# Mutations in a nanobody against nucleoid-associated protein CR997_11210

A surface that mixes carboxylates, hydrophobic side chains and exposed backbone poses a chemical problem: a binder must cover the nonpolar groups without stranding the polar ones away from water. The site studied here, on the nucleoid-associated protein CR997_11210 from an Acidobacteriota bacterium, was of this kind.

Target sequence: MDLQALMAQAKNMQNDMKENLSKMAIRARSGGGMVEVVINGHKELTQIEISDEALKDPEMLPDLILAAVNVAYAEVESRVKDQFMGSLGGLDLSAISNMFKGS

Starting nanobody (VHH): DVQLVESGGGVVQPGGSLRLSCVASGYSADRMAVGWYRQAPGKEREKVAHIRINGNTSYADSAKGRFTISRDESKNTVYLQMNSLRPEDTAAYYCRALVYASGTQYWGQGTLVTVSS

In silico complex, binder last:
């Protein structure tokens, strides 16, 4: 495996990572499901669902929304970290070893 | 584990006052949104007062001008000061907390308030 092939593999890994982040859909809930939000790997909130129960409690609703959003951000940070570590596992280290051997 | 324990209920004459306490354990009360609710016999549970994490308060129409919700961070406690009590305030009173970081809600066991002559 030459340096050019290693660079192509790294570029493919980067493109895969970007696409995987866009496809993530992380659901986060508050109040036992009174509010649910969805966030993707780019930290864009893409959906909010507010139950009829939550709508009947308008003074609590803003705190329910804030709680669901904060849960979503914490979860996406964990998921993106795991996705990055998985991508590193796909890197072909044998190509790096062969290059340093002067092959 | 988060636990909420209410206290301060009892029997009081019309026009009297009571102060309810909701003591939180396992989590800081200043990171909770806390509401007081009540349920009279044969009636649905209703919200009485609410304190948001930012400290803003709100009240049901039946409580405005008579009840005050407040938070004491040093005691990890949320209070409901009830003044000018009326027989229709007779109910079991519950505190409810929403834990901000987890989105989980908790209820206390309740404390009974009876307003009668």
């Amino acid at each position: 495996m030459d340096l050019q092939a290693l660079m192509a593999q790294a570029k493919n890994m980067q493109n895969d990572m970007k696409e995987n982040l866009s496809k993530m859909a992380i659901r986060a809930r508050s109040g036992g499901g009174m509010v649910e939000v969805v966030i993707n790997g780019h930290k864009e909130l893409t959906q909010i669902e507010i139950s009829d129960e939550a709508l009947k409690d308008p003074e609590m609703l803003p705190d329910l929304i804030l709680a669901a959003v904060n849960v979503a951000y914490a979860e996406v940070e964990s998921r993106v970290k795991d996705q990055f570590m998985g991508s590193l596992g796909g890197l072909d280290l044998s190509a790096i070893s062969n290059m340093f051997k002067g092959s | 584990d988060v636990q909420l324990v209410e206290s301060g209920g009892g029997v009081v004459q019309p026009g009297g006052s009571l102060r309810l306490s909701c003591v939180a354990s396992g989590y800081s009360a200043d990171r909770m949104a806390v509401g007081w609710y009540r349920q009279a016999p044969g009636k649905e549970r209703e919200k009485v007062a609410h304190i948001r994490i930012n400290g803003n308060t709100s009240y049901a129409d039946s409580a405005k001008g008579r009840f005050t919700i407040s938070r004491d961070e040093s005691k990890n406690t949320v209070y409901l000061q009830m003044n000018s009590l009326r027989p229709e305030d007779t109910a079991a009173y519950y505190c409810r907390a929403l834990v901000y970081a987890s989105g989980t809600q908790y209820w206390g066991q309740g404390t009974l308030v009876t307003v009668s002559s």

All structures, and every judgment of whether a mutation strengthened, weakened or preserved binding, came from computation rather than measurement. Each mutant was made from the running best and compared with it. Residues are numbered sequentially along each chain, not by an antibody scheme, and belong to the binder unless assigned to the target.

## CDR3 and the CDR2 flank

The first mutant combined L98→H and Y100→F in CDR3 and was predicted to be harmful. It replaced an aliphatic side chain with a polar ring and removed a phenolic hydroxyl. Neither it nor the starting design could be placed reliably on the target, so contacts could not explain the result.

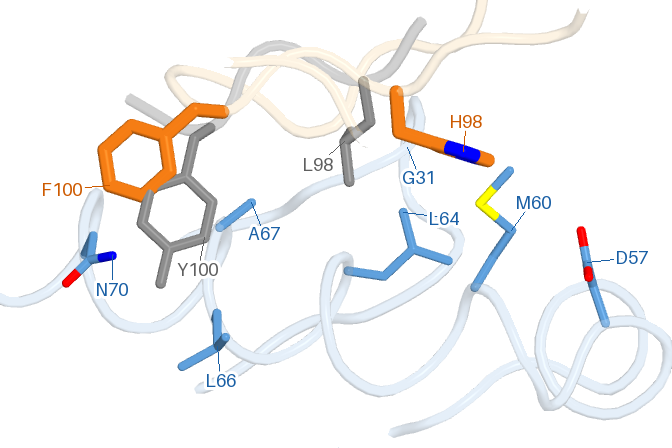
L98→H and Y100→F near target residues including M60, L64, L66 and N70, with old side chains in gray, new ones in orange and target residues in blue. Dashes in these pictures mark polar contacts in a single prediction; the text goes by what most predictions agree on, which may be fewer bonds.

Pairing N56→K in CDR2 with A101→D in CDR3 gave a predicted gain, and both were carried forward. The nanobody now adopted a defined position on the target. Yet K56 made no consistent contact and D101 only grazed target V71, so direct interactions did not account for the gain, and neither mutation could be credited alone.

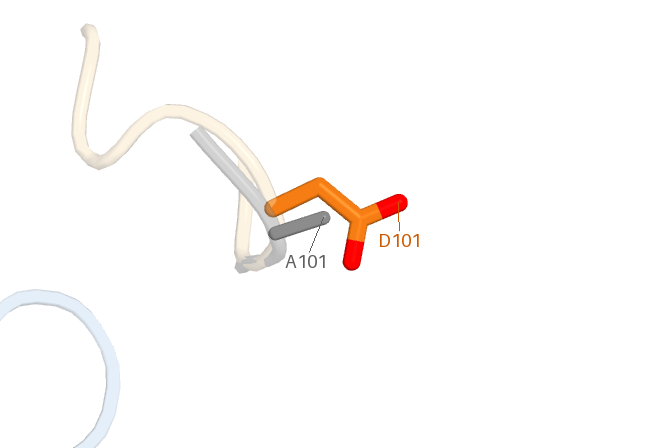
A101→D, with no target residue close enough to be drawn.

S58→T in CDR2 was predicted to be harmless but no better, and was not retained. Serine had lain at the edge of contact with target E59, whereas threonine, with its extra methyl group, rested against it. The closer fit apparently mattered little.

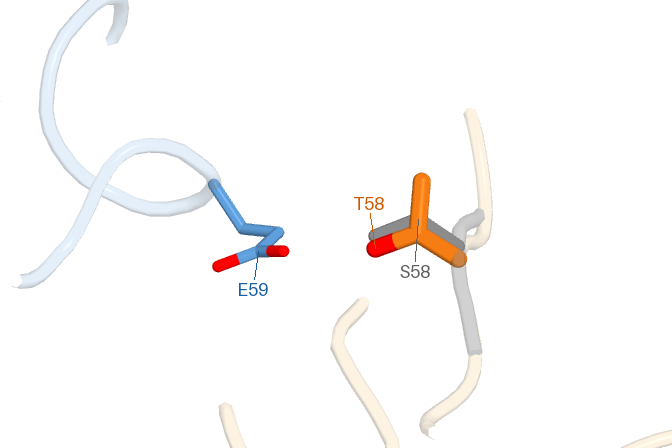
S58→T beside target E59.

## CDR3 against the target helix and glycine loop

With L98→I and D101→E, the modelled interface deteriorated. L98 had nestled among target M60, D63 and L64, while D101 was peripheral, and the mutant had no dependable placement. Moving the branch point toward the backbone may have spoiled the fit at position 98, although the longer acid at 101 could also have contributed.

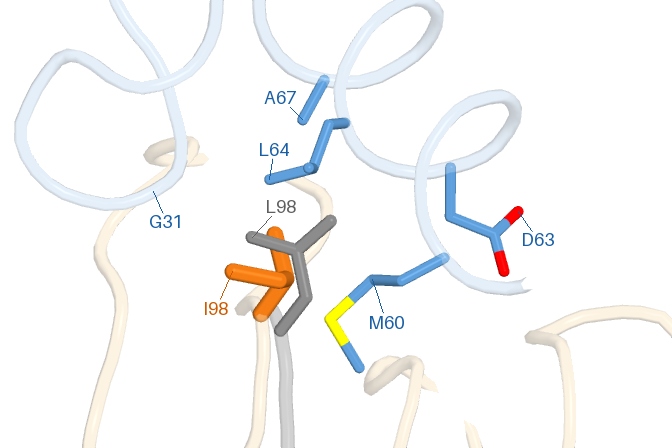
L98→I among target G31, M60, D63, L64 and A67.

G103→M alone produced a predicted loss. The glycine backbone had formed a hydrogen bond with the backbone of target G31, and with methionine the binding orientation became uncertain. This close approach of two main chains probably depended on glycine's small size or conformational freedom.

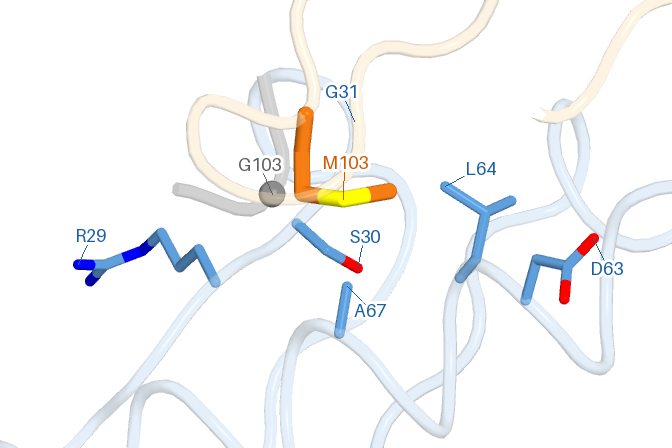
G103→M with target residues including R29, S30, G31 and A67.

The combination of R96→Y and L98→M was predicted to be harmful. R96 had formed a salt bridge with target D57 and, like L98, lain against target M60. No well-defined complex remained, and this mutant alone could not distinguish the lost charge from altered nonpolar packing as the cause.

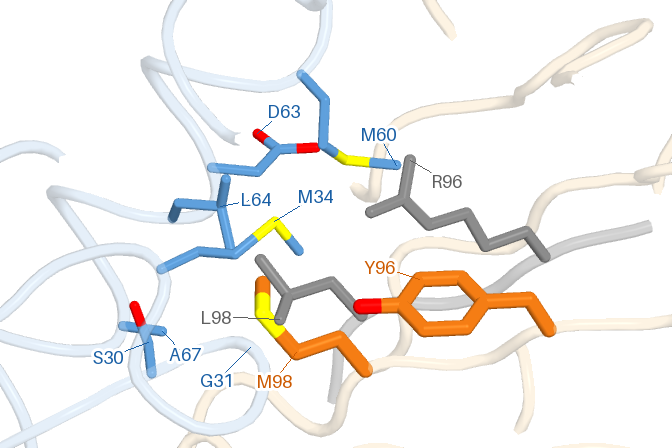
R96→Y and L98→M with target residues including M34, M60, D63 and L64.

Introducing Y100→G with G103→S also led to a predicted loss. Y100 had contacted target N70 and hydrogen-bonded to it, while G103 paired with target G31. The mutant could not be positioned reliably. Removing the side chain at 100 may have loosened the loop, and adding one at 103 may have crowded it.

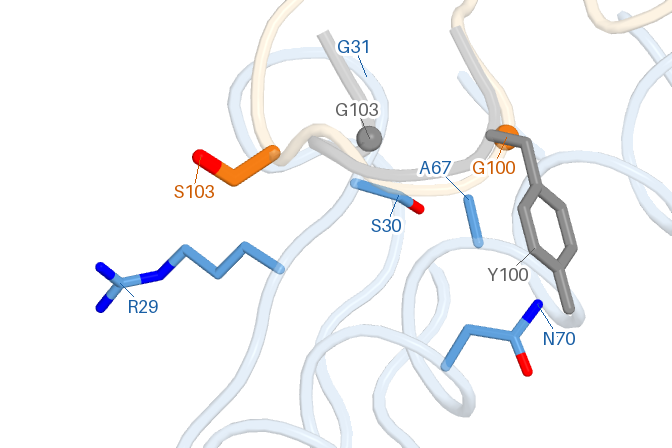
Y100→G and G103→S near target R29, S30, G31, A67 and N70.

Q105→L improved the modelled interface and joined the running best. Both glutamine and leucine lay against target G31, so the contact partner had not changed. A plausible explanation was that leucine could cover this patch without the cost of removing water from an amide.

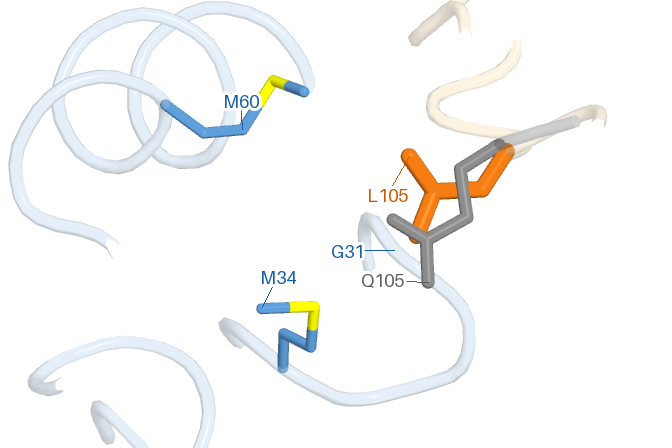
Q105→L near target G31, M34 and M60.

## Along the target helix, from P62 to N70

In CDR2, R52→Q and I53→V together were predicted to be harmful. R52 had leaned on target P62 and D63 and formed a salt bridge with the latter, whereas Q52 kept only the packing against target D63. I53 had touched the same aspartate and hydrogen-bonded to it through its backbone, but V53 made no lasting contact. A new contact between framework K47 and target E59 apparently failed to compensate.

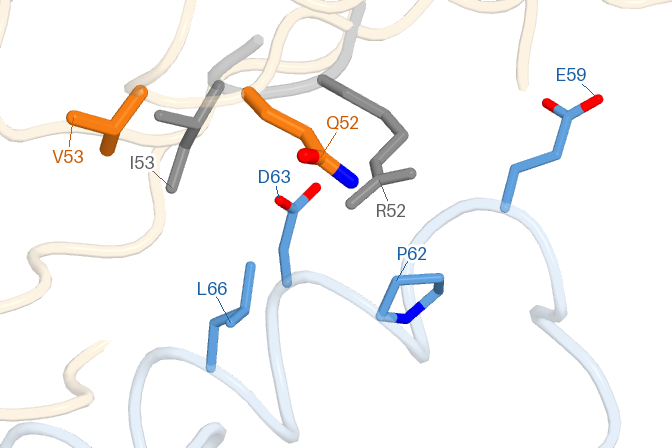
R52→Q and I53→V with target E59, P62, D63 and L66.

Y100→V in CDR3 was predicted to be helpful and was carried forward. Tyrosine had packed against target L66 and N70 and hydrogen-bonded to the asparagine. Valine kept the contact with target L66 and used its backbone to bond to target N70. The ring and hydroxyl thus seemed dispensable, with a compact hydrophobic group sufficient to meet the target leucine.

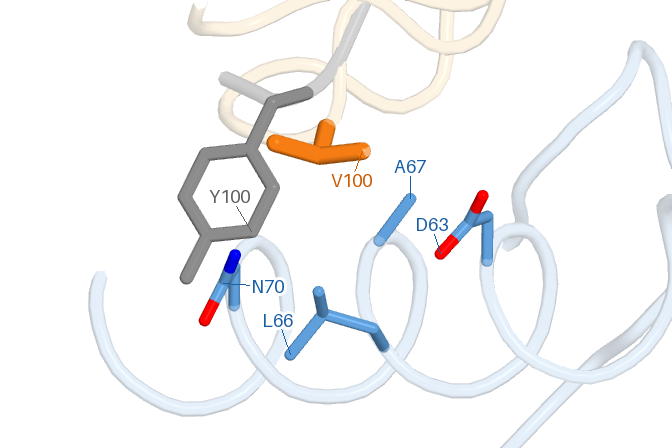
Y100→V beside target D63, L66, A67 and N70.

A33→V in CDR1, combined with G103→Y, caused a large predicted loss. A33 had sat against target D63 and G103 had bonded to target G31, but the mutant had no credible placement. Bulk at 103 was a likely cause, in keeping with the methionine and serine mutants, although crowding by V33 could not be excluded.

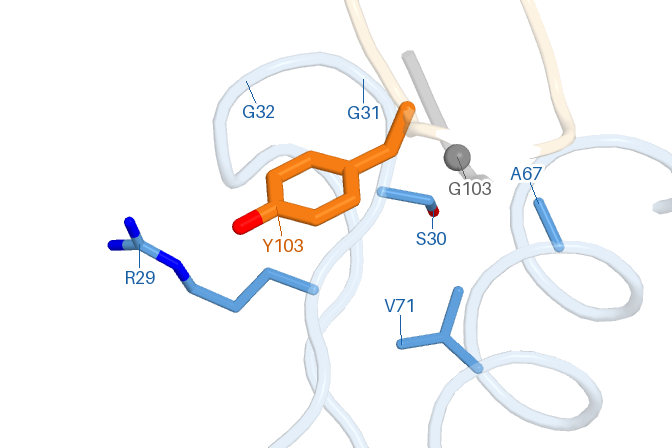
G103→Y near target R29, S30, G31, G32, A67 and V71.

R52→Q on its own left predicted binding about the same, and arginine stayed in the running best. The salt bridge to target D63 and the contact with target P62 gave way to a hydrogen bond with the backbone of target E59, apparently an even exchange. This pointed to I53→V, or the combination, as the source of the earlier CDR2 loss, though position 100 had changed in between.

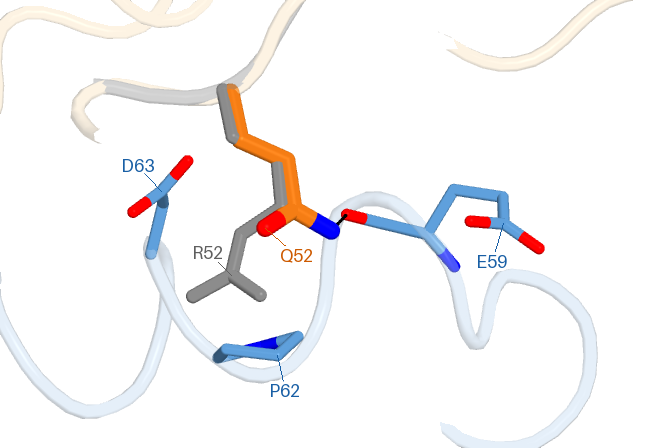
R52→Q with target E59, P62 and D63.

## The patch around target D57 and M60, and the rim at V71

The modelled interface deteriorated with H50→R in CDR2. Arginine preserved histidine's contacts with target E59 and M60 and added a salt bridge to target D57. R52 also gained contact with target D63, and L98 with target A67. The contacts therefore did not explain the loss, which may have reflected the cost of confining a long, charged side chain.

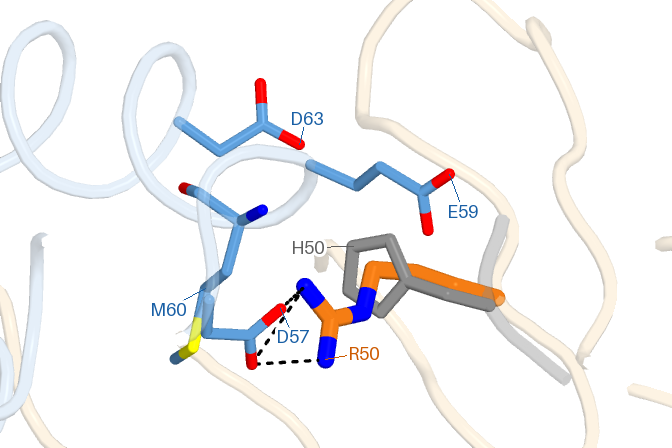
H50→R among target D57, E59, M60 and D63.

S102→T in CDR3 was predicted to be neutral and was not kept. Both residues only brushed target R29 and V71, as expected of a rim position where an added methyl group had little to meet.

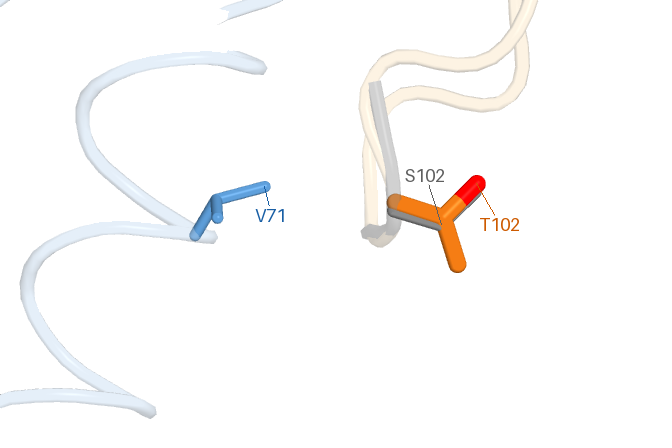
S102→T near target V71.

A mutant carrying R96→K and D101→T showed a predicted loss. Lysine kept the salt bridge to target D57 but lost arginine's contact with target M60. At 101, a faint contact with target N70 disappeared and one with target V71 remained, while H50 gained a hydrogen bond to the backbone of target E59. Poorer coverage of the methionine was a plausible cause, but the mutations were not separated.

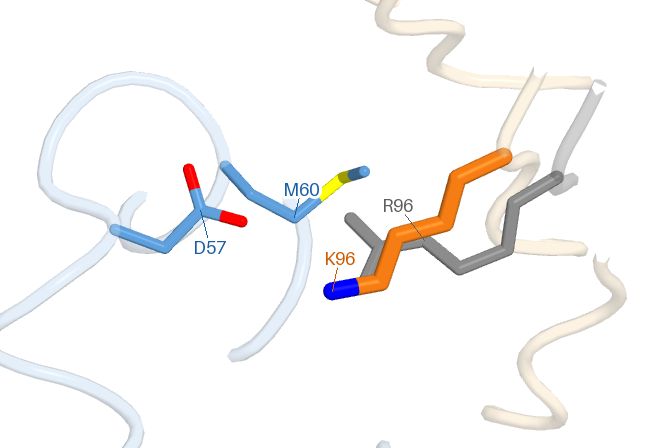
R96→K with target D57 and M60.

R96→Y alone was predicted to be harmless, with no gain, and the running best was unchanged. Tyrosine still lay against target M60, although the salt bridge to target D57 was lost, as was that between K47 and target E59. Set beside the lysine mutant, this suggested that packing mattered more than charge at 96. It also cast suspicion on L98→M in the earlier pair, albeit in a different background.

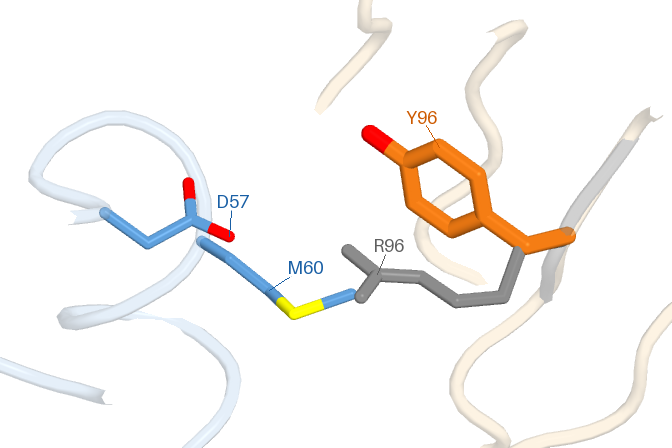
R96→Y with target D57 and M60.

## The whole interface

The best design carried N56→K, Y100→V, A101→D and Q105→L. It represented a large predicted gain over the start, and its interface was modelled with moderate confidence.

Final sequence: DVQLVESGGGVVQPGGSLRLSCVASGYSADRMAVGWYRQAPGKEREKVAHIRINGKTSYADSAKGRFTISRDESKNTVYLQMNSLRPEDTAAYYCRALVVDSGTLYWGQGTLVTVSS

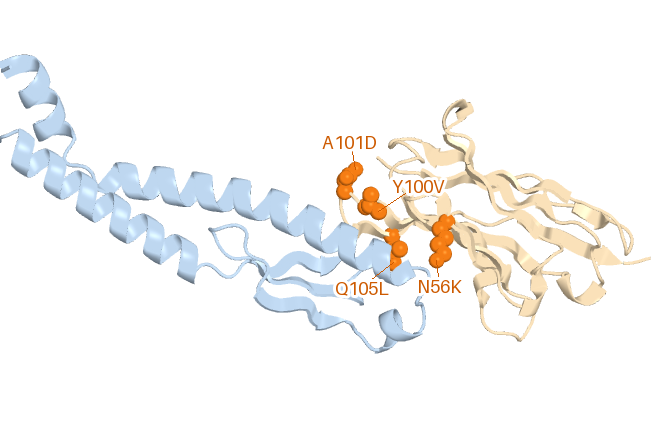
The final complex, with the target in pale blue, the binder in pale orange and side chains that differ from the start as orange spheres.

The predictions favored a CDR3 that combined aliphatic packing with backbone hydrogen bonds. Leucine at 98 met target D63 and L64, a compact valine at 100 met target L66 while bonding to target N70, and leucine at 105 covered target G31 and M34. Glycine at 103 allowed main-chain pairing with target G31. K56 and D101 were favored as a pair, for reasons the contacts did not reveal.

Around the acidic residues, A33, R52 and I53 engaged target D63, H50 and S58 lay against target E59, and K47 formed salt bridges with target D57 and E59. Position 52 accepted arginine or glutamine, and 58 and 102 accepted serine or threonine. Position 96 appeared to need a side chain able to cover target M60, such as arginine or tyrosine.

The predictions argued against a side chain at 103 and against arginine at 50. On the weaker evidence of paired mutations, they also discouraged reshaping L98 or shortening I53. Despite the site's acidity, they favored close fit and preserved backbone bonds over additional salt bridges.